Substitutions in a minibinder directed at a cyanobacterial lysozyme

The target was lysozyme from Cyanophyceae, possibly a single domain of it: MGYGHTGTVKSGMKITEAQAEQRLKRELKKFEIAVENALKTSVNDNQFSALVSFTFNLGSDNLRRSTLLQLLNNGKTQQAADEFLKWNQAGRQVLKGLTFRRQAERALFLGEDWRPFRDDNG

The starting minibinder was: MLSPEERAELRRQDREAEEFARRMRRRSREARLGLVSLIYEGPPEADLSAEEIERRAYAILDRVDALAR

Modelled complex:
């Protein structure tokens, strides 16, 4: 849902796709900065990218209040990785799509193969 | 003929594209593919399959590589 800011319903699919990519570039920078500001320790590319995906999906307030971030900033990297899996609910309902995304993010964070957790791997 | 505001917007878009490319190039190939594949959803009304999302993620990253030469 990060792309719905100024959507215009048009038949011109190419123009809309270009706008979606442009928003991705702008929004991604925003969440990269949010993650950089929250970290108090060094992370590798995989860890950083997984955190950006998490924050993109859930927002920077959720990142800042998470046990995930707390553990990571205290050097408890493996425990932090497992915390991704807890963020899989809308309201009080566990959603499969969120579970798959958190599993993919955890795999990316750990440098593992995240592809088995994409939607089409089911 | 472009107004000063229109020229400024184009320069801003160019800077954003170059910044995006620089930030992506610092990542390993797997990290940037994973990130873009997980966050890109495309236009709201497009209803893209996971396969189509992945193809567009590769296209975005090909443009990053083109800017890097």
């Amino acid at each position: 849902m990060g792309y719905g800011h100024t959507g215009t319903v048009k038949s011109g699919m190419k123009i809309t796709e270009a706008q979606a990519e442009q928003r991705l570039k702008r929004e991604l920078k925003k969440f990269e900065i949010a993650v950089e500001n929250a970290l108090k320790t060094s992370v590798n590319d995989n860890q950083f990218s997984a955190l950006v995906s998490f924050t993109f999906n859930l927002g920077s307030d959720n990142l800042r209040r998470s046990t995930l971030l707390q553990l990571l900033n205290n050097g408890k990297t493996q425990q932090a990785a497992d915390e991704f899996l807890k963020w899989n609910q809308a309201g009080r309902q566990v959603l499969k799509g969120l579970t798959f995304r958190r599993q993919a993010e955890r795999a990316l964070f750990l440098g593992e193969d995240w592809r088995p957790f994409r939607d089409d791997n089911g | 003929m472009l107004s000063p505001e229109e020229r400024a917007e184009l320069r801003r878009q160019d800077r954003e594209a170059e910044e995006f490319a620089r930030r992506m190039r610092r990542r390993s190939r797997e990290a940037r593919l994973g990130l873009v594949s997980l966050i890109y959803e495309g236009p709201p009304e497009a209803d893209l399959s996971a396969e189509e999302i992945e193809r567009r993620a590769y296209a975005i990253l090909d443009r990053v590589d083109a800017l890097a030469r």

All structures and binding outcomes described here are computed predictions, not laboratory measurements.

With Q13→A + I39→Y in place, the binder was predicted to fall far short of its parent sequence, the starting design. In the parent, Q13 on the first helix lay against target Q22, while I39 on the second nestled among target L24, L28, S53 and F56. The variant could not be placed reliably on the target, so its contacts offered no explanation, and neither substitution could be blamed alone.

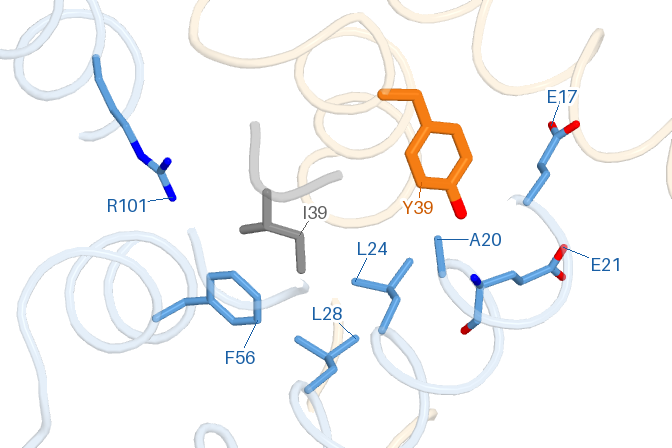
I39→Y overlaid on the parent's pose near target L24, L28 and F56, with the old side chain gray, the new one orange and target residues blue. Here and below, any dashes link polar atoms that lie close in one sampled model; the description keeps to bonds found in a majority of the models.

The predicted consequence of E19→H + E41→Y + E51→A + I60→W for complex formation was a large loss. Binder E19 had formed a salt bridge with target K29, and I60, on the third helix, had rested against target E21. Binder E41 and E51 had no lasting partners. No dependable complex emerged. Removing three acidic side chains may have disturbed the charge balance, although the bulky tryptophan was also a candidate.

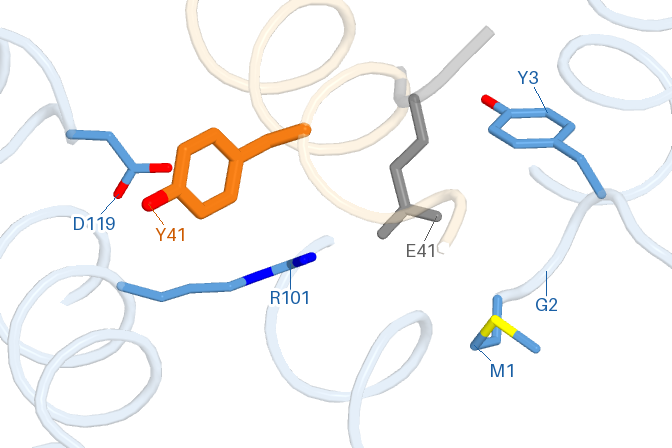
E41→Y overlaid on the parent's pose, with target Y3, R101 and D119.

F20→V + A31→N + I60→K was expected to lower affinity sharply. The binder's F20 ring had covered target K25 and L28, A31 had sat against target D45 and N46, and I60 had adjoined target E21. The variant's position was uncertain. Valine has less reach than phenylalanine and asparagine needs more room than alanine, so either could have spoiled the fit.

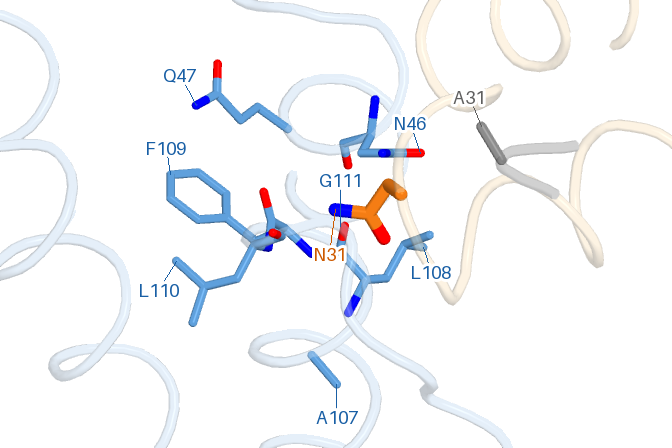
A31→N overlaid on the parent's pose, with target N46, Q47 and L108.

The computed verdict on F20→W + E54→D was an impaired binder. Both substitutions kept the character of the side chain but altered its size, enlarging the ring beside target K25 and L28 and shortening the acid that had paired with target R118. With no trustworthy model of the complex, crowding and lost reach remained only possibilities.

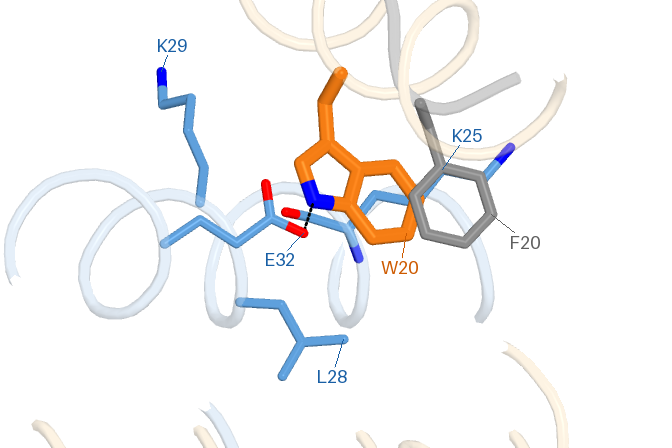
F20→W with target K25, L28, K29 and E32.

As far as predicted binding went, Q13→S + E41→V was strongly detrimental. Binder Q13 had leaned on target Q22, whereas E41 had made no persistent contact. The variant found no convincing placement, and these modest parental contacts did not account for so large a loss. The starting design remained the parent sequence.

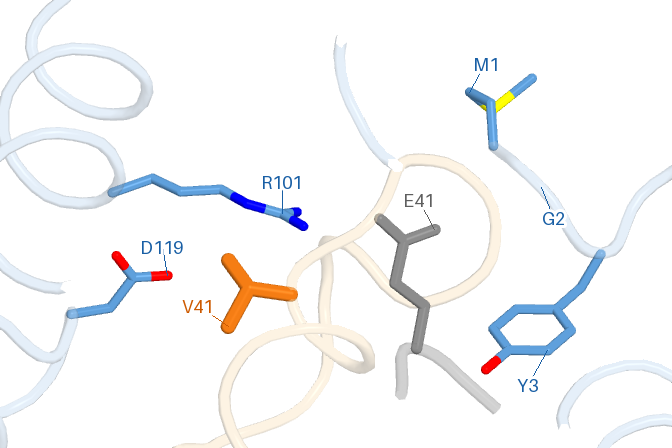
E41→V overlaid on the parent's pose, with target Y3, R101 and D119.

Q13→A + A17→N + E45→D was expected to improve binding, and this variant became the parent sequence. On the binder's first helix, A17 had only grazed target K25, but N17 hydrogen-bonded to both Q22 and K25. Binder A13 largely withdrew from Q22, and position 45 had no regular partner before or after. Target R26 gained a salt bridge from binder E9 and closer packing from E16. The asparagine's amide plausibly suited this polar patch, though its effect was not isolated. Q13→A, part of an earlier loss, was evidently tolerable here.

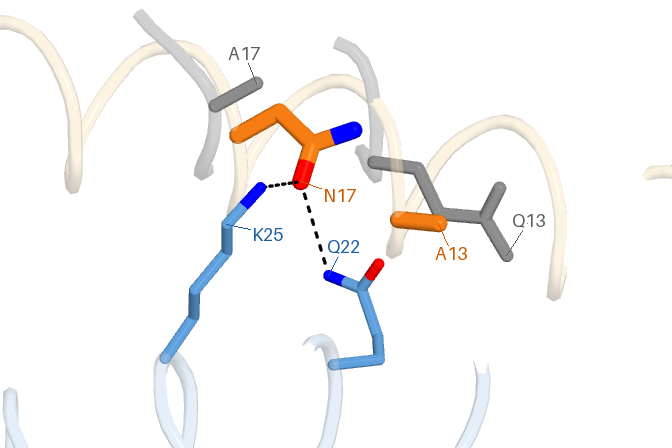
A17→N and Q13→A with target Q22 and K25.

With E30→Q + I39→Y + P44→L + L61→V in place, the binder was predicted to outbind the parent by a wide margin, and all four substitutions were carried forward. Binder Y39 kept the isoleucine's contacts with target L24 and F56, gave up L28 and S53, and packed against and hydrogen-bonded to E27. Tyrosine, a nonpolar ring with a polar tip, seemed suited to a greasy patch bordered by an acid. In the following loop, binder L44 made a backbone hydrogen bond to target R23, where proline had held no partner.

Binder Q30 lost the glutamate's salt bridge to target R115 but had a backbone hydrogen bond to W114, and V61, like L61, stayed out of the interface. Nearby, binder L38 settled against target R101. I39→Y had also appeared in the first variant, so its effect apparently depended on the accompanying substitutions.

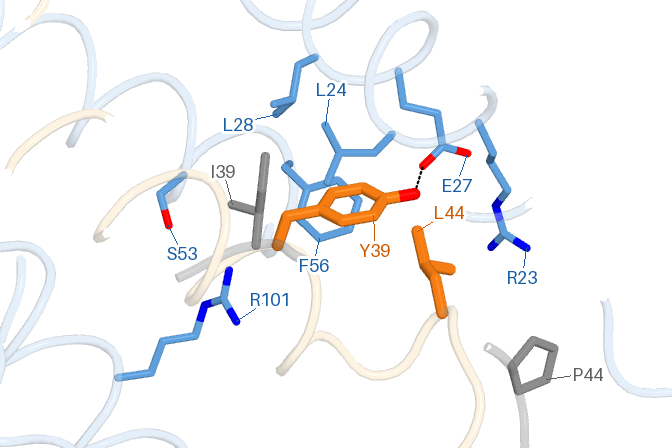
I39→Y and P44→L with target R23, L24, E27 and F56.

For Q30→N + E41→Y + R56→K, the computed effect on complex formation was a loss. Binder N30 added a hydrogen bond to target W114, and K56 formed a salt bridge with target E17, against which the arginine had only packed. However, binder E41 had by then acquired a salt bridge to target R118, which Y41 reduced to packing, and binder L38 lost its packing against target R101. These losses may have outweighed the new polar bonds.

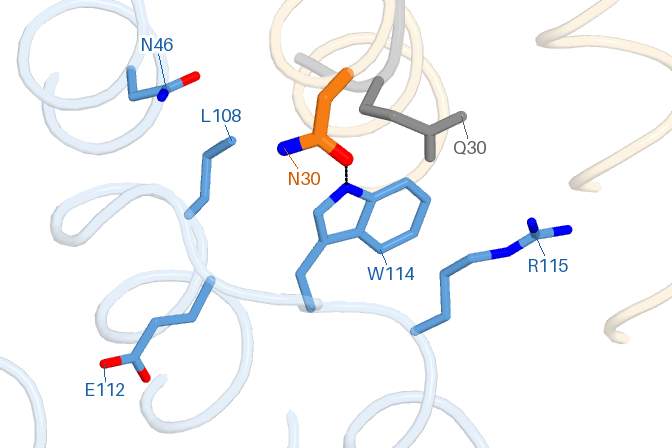
Q30→N with target E112, W114 and R115.

E16→L + L33→Y + Y40→H + Y58→W was expected to reduce affinity greatly. Binder E16 had hydrogen-bonded to target Q22 and formed a salt bridge with target R26, neither of which a leucine side chain can do. Binder Y40 had covered target L24, a less natural partner for polar histidine, while L33 and Y58 had only skirted target R115. No reliable arrangement was obtained, leaving the lost charge pair a plausible but untested cause.

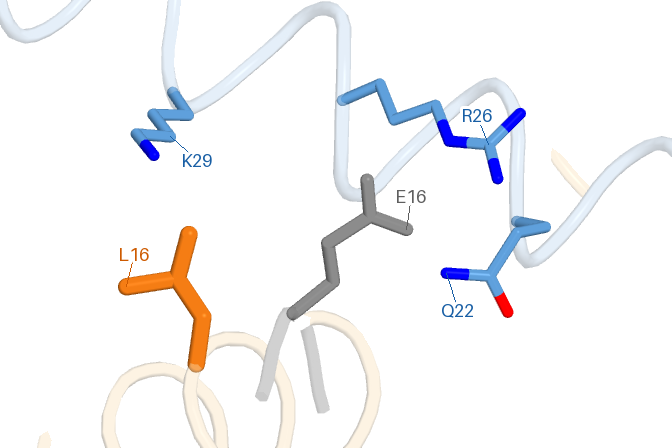
E16→L overlaid on the parent's pose, with target Q22, R26 and K29.

The R27→H + L33→F + L38→N variant was computed to be a poorer binder, and it shifted on the target. In the binder's first loop, H27 kept the hydrogen bond to target S49 and packed against F48 and V52, but the arginine's salt bridge to E32 became a hydrogen bond. Binder F33 found no stable partner. Binder N38 touched target F56 and hydrogen-bonded to R101, without the leucine's packing against S53 and R101. Binder E16 and F20 also lost contacts, suggesting that the new interactions came at the expense of the wider fit.

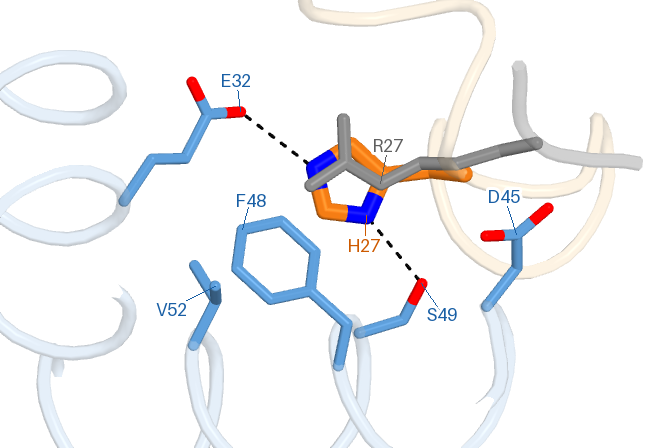
R27→H with target E32, F48, S49 and V52.

In terms of predicted binding, Y39→I + E41→L + L44→P was highly unfavorable. Two substitutions restored starting residues, removing the binder hydroxyl that had bonded to target E27 and putting proline, which lacks a backbone NH, at the position that had bonded to target R23. The third removed the acid paired with target R118. The complex was too uncertain to interpret, but the result was consistent with these polar links mattering collectively.

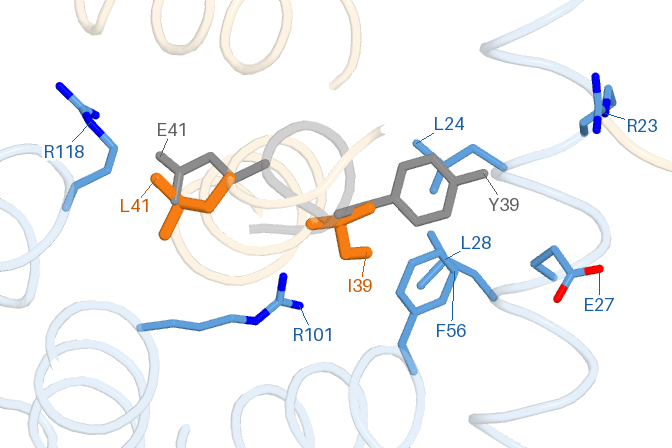
Y39→I and E41→L with target L24, E27, F56 and R118.

Q30→Y + L35→K was expected to weaken binding severely. Binder Q30 had made a backbone hydrogen bond to target W114, and L35, in the second helix, had been tucked against target L28, V52 and S53. The variant had no well-defined placement. Burying a charge on that largely nonpolar surface would probably be costly, although the larger residue at 30 could have contributed.

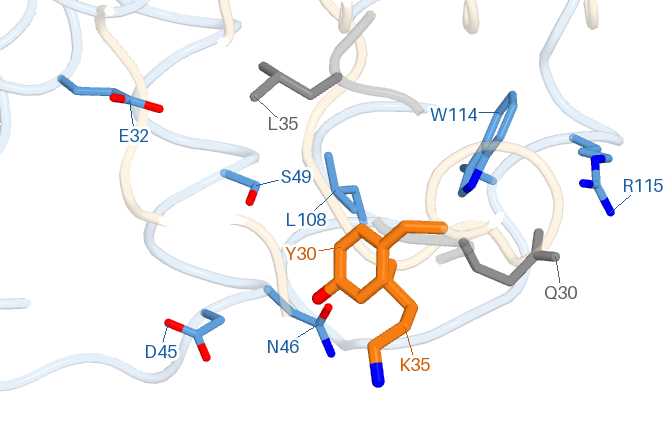
L35→K and Q30→Y overlaid on the parent's pose, with target E32, S49 and W114.

With A31→K + L38→Y + Y39→F in place, the binder appeared to underperform the parent badly in the prediction. Binder A31 had lightly brushed target N46, S49 and L108, and L38 had fitted against S53 and R101, so larger side chains may have lacked room. Phenylalanine at binder position 39 also lacked the hydroxyl that had reached target E27. No credible complex was available to distinguish these causes.

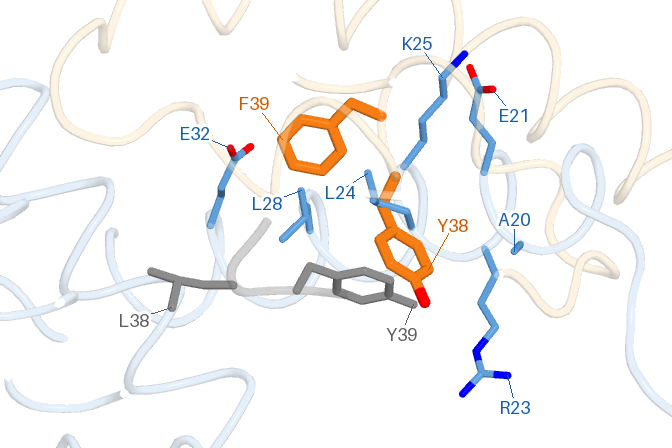
Y39→F and L38→Y overlaid on the parent's pose, with target R23, L24 and L28.

The predicted effect of L35→V + Y40→L on complex formation was a gain, and the variant became the parent sequence. Binder V35 kept target V52 and touched S49 in place of L28 and S53, while L40 retained the tyrosine's contact with target L24. Elsewhere, binder R26 gained a salt bridge to target E36 and binder N17 regained a hydrogen bond to target Q22, although binder Q30 lost its bond to target W114. The smaller nonpolar side chains perhaps let the second helix seat more comfortably, but neither was tested alone.

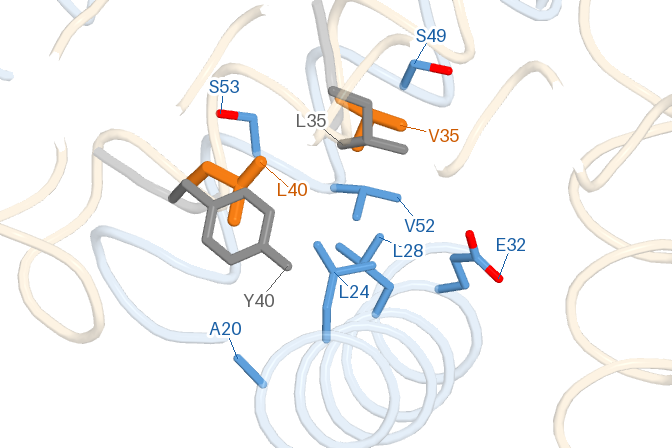
L35→V and Y40→L with target L24, L28, S49 and V52.

N17→H + F20→R + M24→F was expected to cost a great deal of affinity. Binder N17 had hydrogen-bonded to target Q22 and K25, F20 had lain across target L24 and K25, and M24 had scarcely reached target L28 and E32. The variant could not be positioned with assurance. Arginine beside a leucine and a lysine looked poorly matched, though valine and tryptophan at 20 had also accompanied losses, hinting that shape mattered as well as charge.

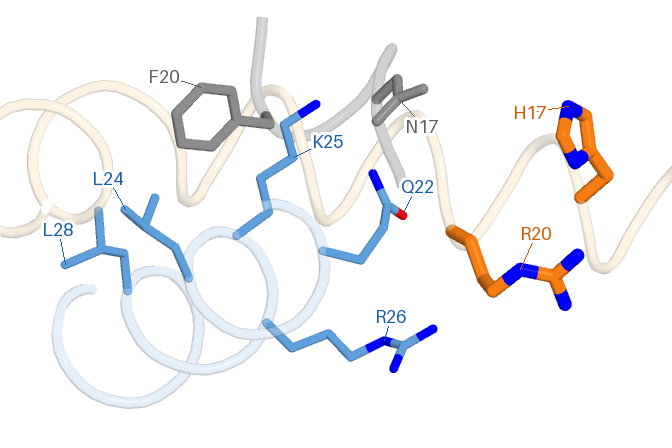
F20→R and N17→H overlaid on the parent's pose, with target Q22, L24 and K25.

The computed verdict on L38→I + A50→G was a severely impaired binder. Binder L38 had packed against target S53 and R101, with a backbone hydrogen bond to the latter, and A50 had touched target D120. No dependable complex was found. Isoleucine branches closer to the backbone than leucine and glycine tends to loosen helices, so either might have disturbed the fit.

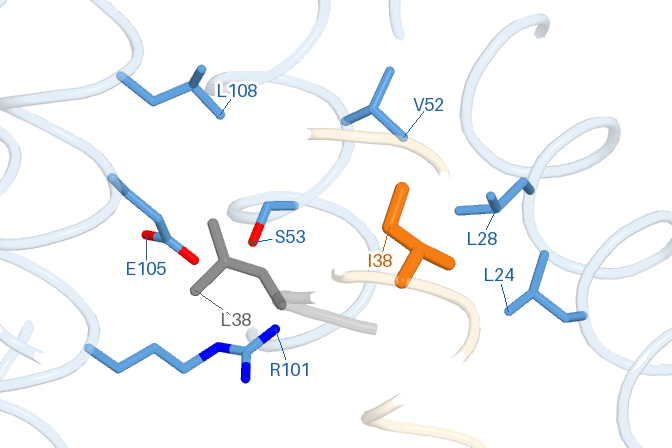
L38→I overlaid on the parent's pose, with target V52, S53 and R101.

The best design overall was the L35→V + Y40→L variant, which also carried Q13→A + A17→N + E45→D and E30→Q + I39→Y + P44→L + L61→V. It was predicted to bind far better than the starting design, with a confidently modelled interface.

Its sequence was: MLSPEERAELRRADRENEEFARRMRRRSRQARLGVVSLYLEGPLDADLSAEEIERRAYAIVDRVDALAR

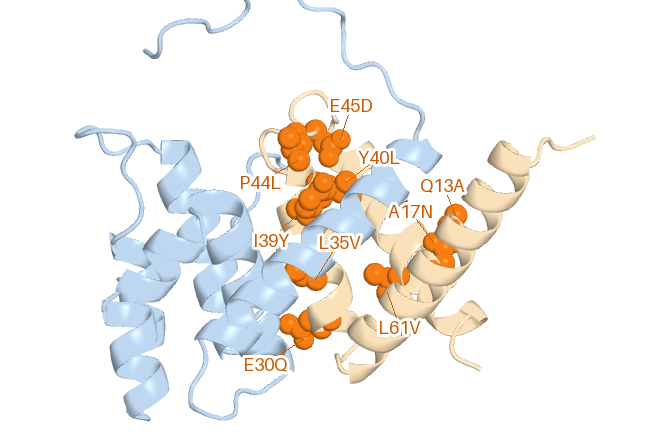
The whole final complex, with the target pale blue, the binder pale orange and side chains differing from the start as orange spheres.

The predictions favored a closely fitted, nonpolar center. On the binder's second helix, this meant a small A31 against target D45 and N46, V35 against S49 and V52, L38 against S53 and R101, and L40 against L24. Binder Y39 spanned target L24, E27, L28 and F56, with loop residue L44 also on F56, while F20 on the first helix covered L24 and K25.

Around that center, they favored complementary polar side chains. Binder E9 and E16 paired with target R26, E19 with K29, and E54 with R115, and N17 hydrogen-bonded to Q22 and K25. Binder R23 and R27 paired with target E32, binder R26 with E36, R55 with E17, and R63 with E21.

The predictions argued against added bulk at binder position 31, a charge at 20 or 35, and removal of the acids at 16, 19 or 41. Even conservative replacements of F20, L38 or Y39 accompanied losses. Because substitutions always came in groups, these preferences are best read as guides to combinations of side chains.